# Mutating a nanobody against an acyl carrier protein

The target is an acyl carrier protein from Paenibacillus.

Target sequence: MASMEREEEREDIMNGLRKDMAELIDDAWLAGRIGENDLLEPAGVDSFVMINLILRVEQRYGLTLSDGELRPEVVGTLGGLADSICAKRKEDTA

Starting nanobody, numbered sequentially along its chain: EVQLVESGGGLVQAGGSLRLSCVASGITLSTSAMAWYRQPPGNERDWVATIFRSLGFYADSVKGRFTVSRDNAKNTLYLQMNSLEPEDTATYYCWDRKRKIWGQGTLVTVSS

Here is the predicted structure of the unmutated complex.
Amino acid sequence: MASMEREEEREDIMNGLRKDMAELIDDAWLAGRIGENDLLEPAGVDSFVMINLILRVEQRYGLTLSDGELRPEVVGTLGGLADSICAKRKEDTA
Amino acid sequence: EVQLVESGGGLVQAGGSLRLSCVASGITLSTSAMAWYRQPPGNERDWVATIFRSLGFYADSVKGRFTVSRDNAKNTLYLQMNSLEPEDTATYYCWDRKRKIWGQGTLVTVSS
């Protein structure tokens, strides 16, 4: 049940976020080129797309990120959002 | 019924400040993404700011000058506007993203 399962879990979350972004963005080329550590807002992703990404991933995993977890420097990247979801899920499985 | 009512607009000199309010009924602001838009005279409606939970988003033209916030107890969305410029002259609208409803607008006039 080890760290390999956590790596697979994060990768599943990341794959879902990229699929969500491709559906939300009118620019499939941009959706495919955004790196996991790229800040979404400077990359051209508007606030409504970012909000919908958060809402979709929360619904998918049945959780709600708190105000302390919704920090702009964290959820402003795909990787940071995925990490936040992973961390939240570990808290809920205790 | 869901209603949005803006207030706080008026005439202000360049460099001044105003705080706009948007009172909502029939929705809980803490669970909805909400935004401020503005329509300059004779122009299209432009996005100004969005609030989602603790996250605020701003158009480049207003970053550092405007702050969006909410007061959950009063079910009210605010837009604090500082260092106002004549180009900020517009009718300001609040907007509920989930229900796609607009308020009636409040006019802000910034004189040079």

All structures and effects on binding here are a computational model's presumably reasonable guesses, not measurements.

## p.Phe52Asn

Problem: What happens when asparagine replaces Phe52 in the nanobody's CDR2 loop?

Solution: The result is a large predicted loss, so the starting design remains the parent. Phe52 rests against target Ile51, Ile54 and Leu55, a hydrophobic stretch of helix. The variant cannot be placed reliably, probably because a small polar amide covers that surface poorly.

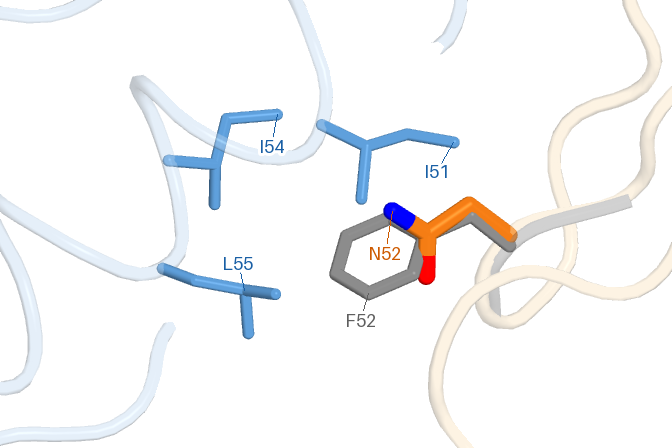
p.Phe52Asn on the parent's pose, with the old side chain gray, the new one orange, and target Ile51, Ile54 and Leu55 blue. These views use one predicted model apiece and draw its polar contacts as dashes; the text counts only contacts that most of the models share.

## p.Gly56Thr

Problem: How does threonine fare in place of CDR2's Gly56?

Solution: It is expected to help, and this variant becomes the parent. Neither residue touches the target consistently, so contacts do not explain the gain. Threonine restricts the backbone more than glycine and might steady the loop.

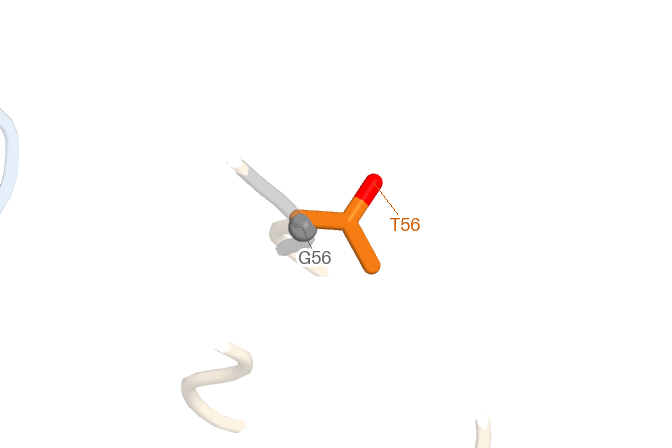
p.Gly56Thr, with no target residue near enough to draw.

## p.Arg53Asn + p.Ser54Asn

Problem: What if CDR2 neighbours Arg53 and Ser54 both become asparagine?

Solution: Predicted binding is far weaker, and the parent stays. Arg53 forms a salt bridge with target Glu58, hydrogen-bonds to the Leu65 backbone and leans on Leu70. The binder's Ser54 hydrogen-bonds to the backbone of target Asp67 and Leu70. The variant has no dependable binding position. Losing arginine's charge and reach is a plausible cause, though either mutation could contribute.

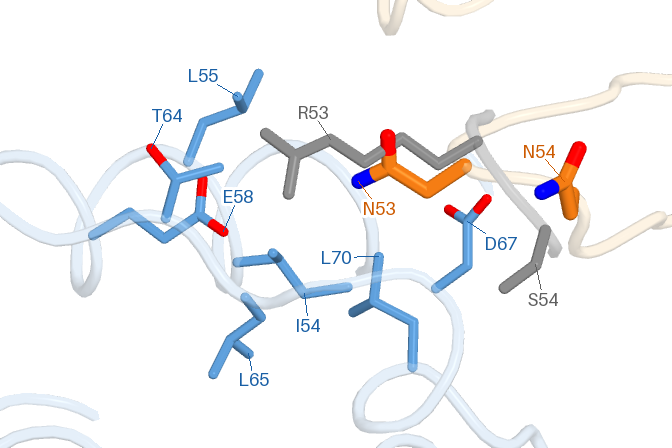
p.Arg53Asn + p.Ser54Asn on the parent's pose, near target Glu58, Leu65, Asp67 and Leu70.

## p.Arg53Ile

Problem: What does isoleucine do at CDR2 position 53?

Solution: It brings a large predicted loss and is dropped. Isoleucine could in principle keep arginine's nonpolar contact with target Leu70, but its side chain offers no salt bridge or hydrogen bond. No convincing complex emerges, suggesting that those polar links matter.

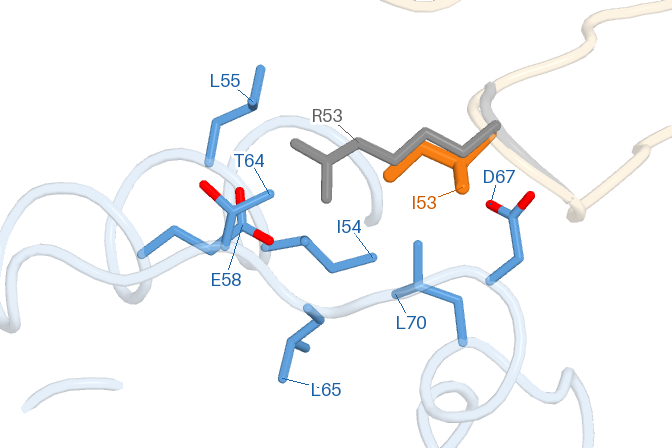
p.Arg53Ile on the parent's pose, beside target Glu58, Leu65 and Leu70.

## p.Arg53Glu

Problem: How does the design respond to glutamate at the same position?

Solution: This mutation is expected to hurt badly and is not kept. It puts a negative charge where arginine pairs with target Glu58, and the nanobody's placement becomes uncertain. Repulsion may contribute, but neutral replacements also fare poorly, which points to the loss of arginine itself.

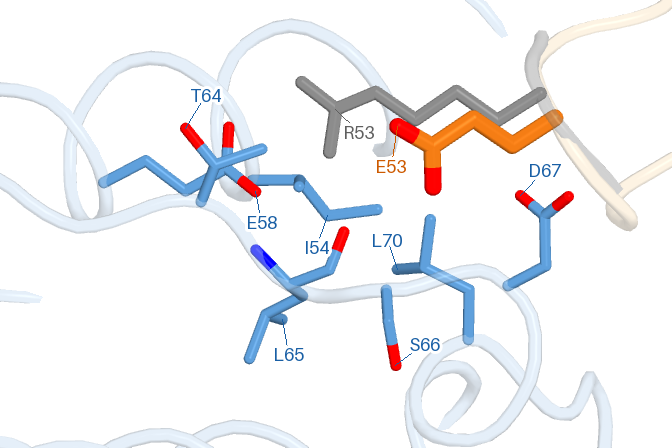
p.Arg53Glu on the parent's pose, with target Glu58, Leu65, Asp67 and Leu70.

## p.Ser30Glu + p.Ala33Ile

Problem: What follows when CDR1 takes glutamate at position 30 and isoleucine at 33?

Solution: The pair gives a predicted gain and is carried forward. Binder Ala33 touches only target Ile51, whereas isoleucine also reaches Phe48. Position 30 has no lasting contact before or after. Fuller hydrophobic packing may outweigh a hydrogen bond lost between binder Arg97 and target Asn52, but neither mutation is tested alone, so the credit stays with the pair.

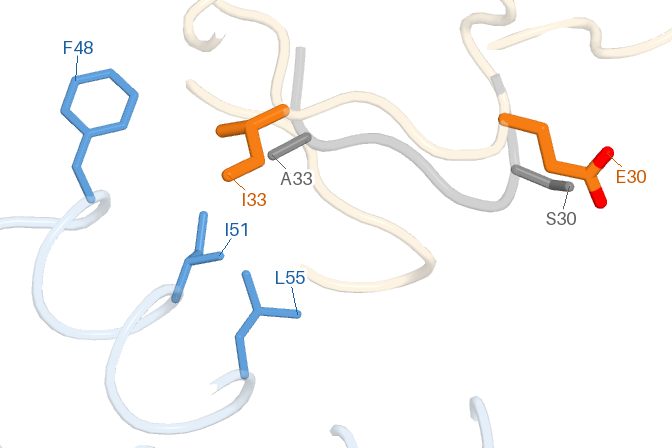
p.Ser30Glu + p.Ala33Ile, with target Phe48, Ile51 and Leu55.

## p.Phe52Met + p.Arg53His

Problem: How do methionine and histidine fare at CDR2 positions 52 and 53?

Solution: Predicted binding is much weaker, leaving the parent unchanged. In that parent, Phe52 covers target Ile51 and Leu55, while Arg53 pairs with target Glu58. Methionine is hydrophobic but lacks a flat ring, and histidine is shorter than arginine and mostly neutral. Either difference could explain why the variant finds no clear fit.

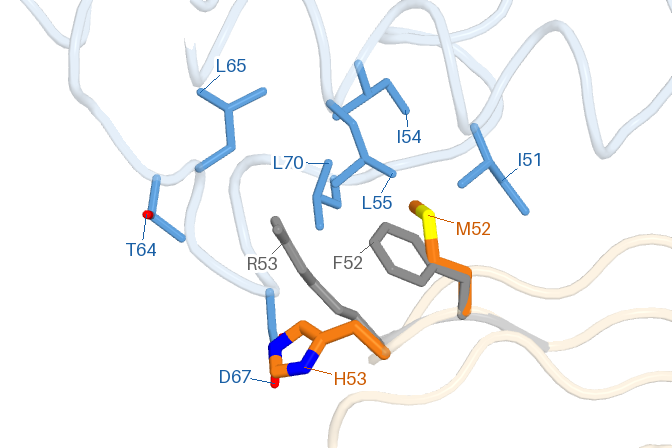
p.Phe52Met + p.Arg53His on the parent's pose, near target Ile51, Leu55 and Leu70.

## p.Thr50Gly + p.Arg97Glu

Problem: What comes of glycine at CDR2 position 50 together with glutamate at CDR3 position 97?

Solution: A large predicted loss rules out the pair. Binder Thr50 hydrogen-bonds to target Ser47 and lies against Ser47 and Phe48, and glycine keeps none of this. Glu97 still touches target Phe48, as arginine does, but binder Trp95 loses its hold on that ring. Looser packing here seems a likely cause, with each mutation's share unknown.

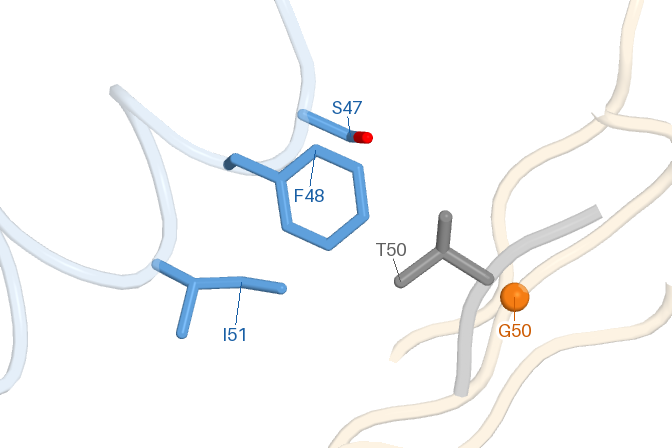
p.Thr50Gly, with target Ser47, Phe48 and Ile51.

## p.Phe52Tyr + p.Phe57Val

Problem: What if CDR2's Phe52 becomes tyrosine and Phe57 becomes valine?

Solution: Together they are expected to hurt greatly, and neither is retained. The parent's Phe52 meets target Ile51 and Leu55, and its Phe57 spans target Ser47, Met50 and Ile51. The variant's position is unresolved. Tyrosine's hydroxyl may be awkward to bury, valine may be too short, or both.

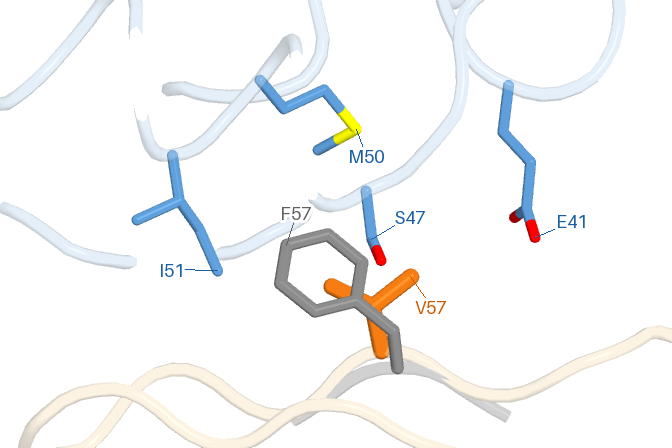
p.Phe57Val, with target Glu41, Ser47, Met50 and Ile51.

## p.Phe52Ile + p.Arg53Asp

Problem: How does CDR2 respond to isoleucine at 52 and aspartate at 53?

Solution: With far weaker predicted binding, the variant is set aside. A branched chain replaces the ring on target Ile51 and Leu55, and a short acid replaces the partner of target Glu58. No trustworthy arrangement results. This fits the earlier losses at both positions without separating their effects.

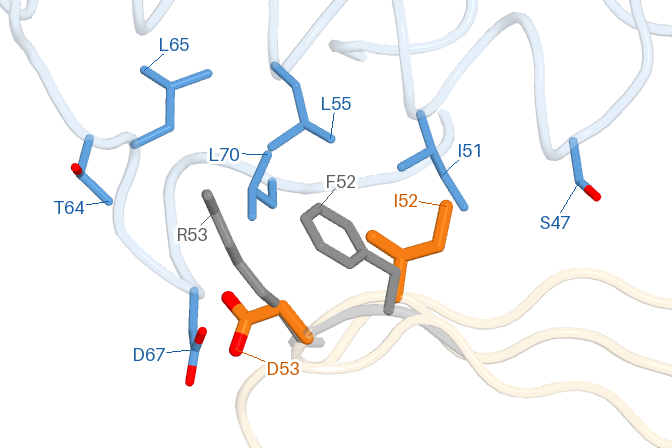
p.Phe52Ile + p.Arg53Asp on the parent's pose, near target Ile51, Leu55, Asp67 and Leu70.

## p.Phe57Arg

Problem: What does arginine do in place of CDR2's Phe57?

Solution: The predicted loss is large, and the parent stands. Without the ring against target Ser47, Met50 and Ile51, the nanobody has no well-defined placement. Although target Glu41 offers an opposite charge nearby, this spot appears to favor a nonpolar face.

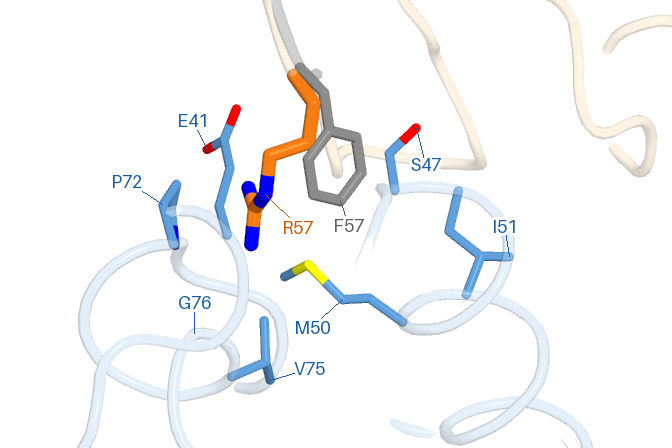
p.Phe57Arg, with target Glu41, Ser47, Met50 and Ile51.

## p.Ser54Gly

Problem: What happens when CDR2's Ser54 becomes glycine?

Solution: Binding is predicted to be much weaker, so serine stays. In the parent it nestles against target Asp67 and hydrogen-bonds to that residue's backbone. Glycine only grazes target Asp67 and Leu70. The mutation probably removes a small polar anchor and may also loosen the loop.

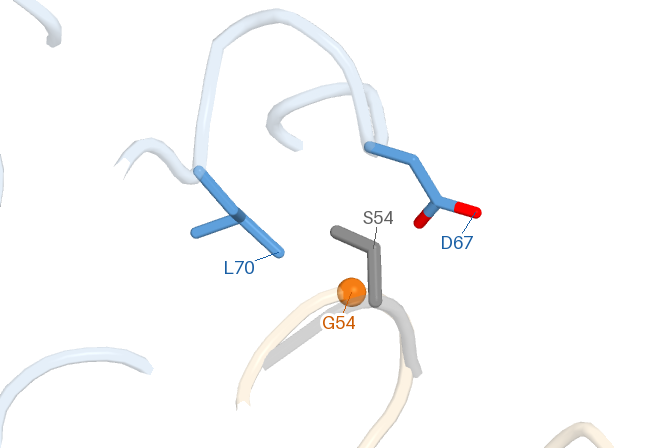
p.Ser54Gly, beside target Asp67 and Leu70.

## p.Ala35Phe

Problem: How does phenylalanine fare in place of CDR1's Ala35?

Solution: It is expected to hurt and is left behind. Alanine sits against target Phe48, whereas the larger ring merely brushes Ser47 and Phe48. Binder Thr50 and Trp95 also lose their packing with target Phe48, suggesting that the bulk disturbs an already snug fit.

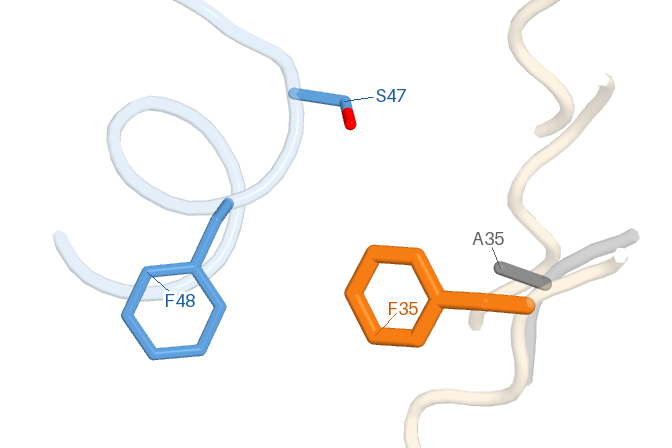
p.Ala35Phe, beside target Ser47 and Phe48.

## p.Arg97Tyr

Problem: What if CDR3's Arg97 becomes tyrosine?

Solution: Predicted binding is stronger, making this variant the parent. Tyrosine keeps arginine's contact with target Phe48 and adds a hydrogen bond to Asn52, a link that position 97 lost with the CDR1 pair. A ring tipped with a hydroxyl seems well suited to these aromatic and polar neighbours.

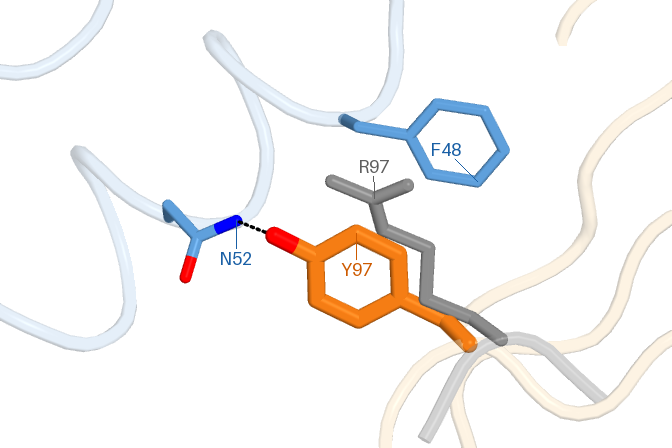
p.Arg97Tyr, beside target Phe48 and Asn52.

## p.Phe57Glu

Problem: What does glutamate do at CDR2 position 57?

Solution: It produces a large predicted loss and is discarded. Glutamate still touches target Ser47, but gives up Met50 and Ile51 and sits near the like-charged Glu41. Binder Ser54 gains a hydrogen bond to target Asp67, while binder Leu55 loses target Leu70. Since both charges fare badly at 57, lost hydrophobic packing is the likely common cause.

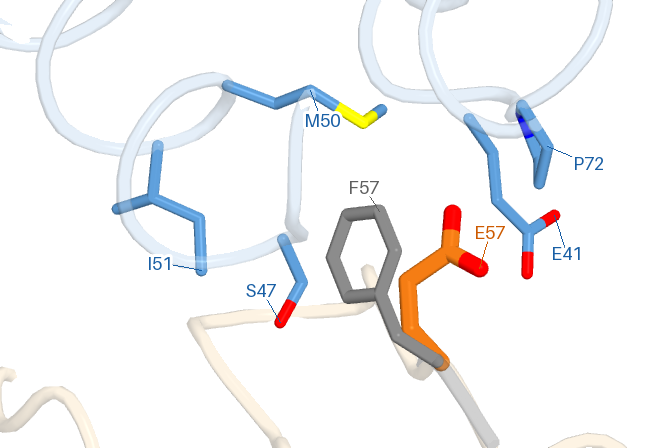
p.Phe57Glu, with target Glu41, Ser47, Met50 and Ile51.

## p.Leu55Glu + p.Tyr97Glu

Problem: What follows when glutamate replaces both CDR2's Leu55 and CDR3's Tyr97?

Solution: Predicted binding is far weaker, and the parent is retained. Binder Leu55 lies against target Leu70, Pro72 and Val75, while binder Tyr97 engages target Phe48 and Asn52. The variant cannot be positioned with confidence. Burying a charge against either nonpolar surface is probably costly, but the two effects are not isolated.

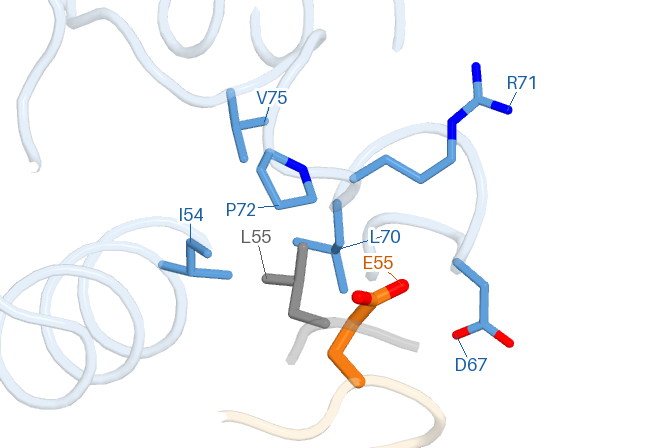
p.Leu55Glu, with target Leu70, Pro72 and Val75.

## What this target wants from a binder

The best design carries p.Ser30Glu + p.Ala33Ile + p.Gly56Thr + p.Arg97Tyr. It shows a large predicted gain over the start and has a confidently modelled interface.

Final sequence: EVQLVESGGGLVQAGGSLRLSCVASGITLETSIMAWYRQPPGNERDWVATIFRSLTFYADSVKGRFTVSRDNAKNTLYLQMNSLEPEDTATYYCWDYKRKIWGQGTLVTVSS

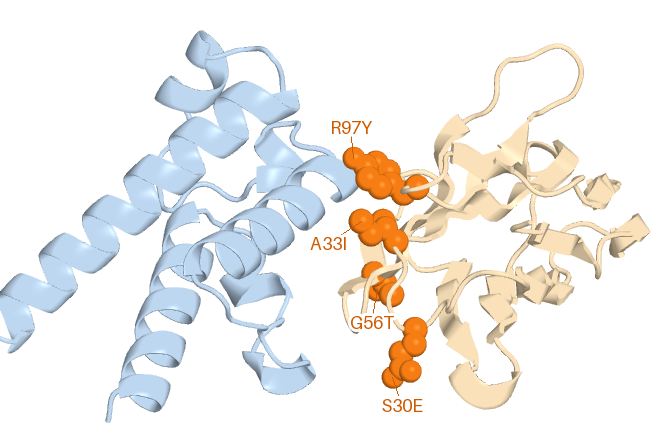
The final complex, with the target pale blue, the binder pale orange, and side chains that differ from the start as orange spheres.

The predictions favor a CDR2 with phenylalanines at 52 and 57 covering the helix around target Ile51, and leucine at 55 against target Leu70, Pro72 and Val75. Polar anchors flank this packing: binder Arg53 pairs with target Glu58, Thr50 hydrogen-bonds to target Ser47, and Ser54 fits against target Asp67. Framework Lys63, never varied, forms a salt bridge with target Glu41.

Around target Phe48, they favor a hydrophobic cradle of binder Ile33, a small Ala35, Trp47, Trp95 and Tyr97, which also hydrogen-bonds to target Asn52. Binder Thr56 is favored without a steady contact, while Glu30 and Ile33 are supported only as a pair.

In the binder, the predictions argue against replacing Arg53, making the hydrophobic CDR2 positions polar or charged, trimming the small anchors to glycine, and crowding position 35.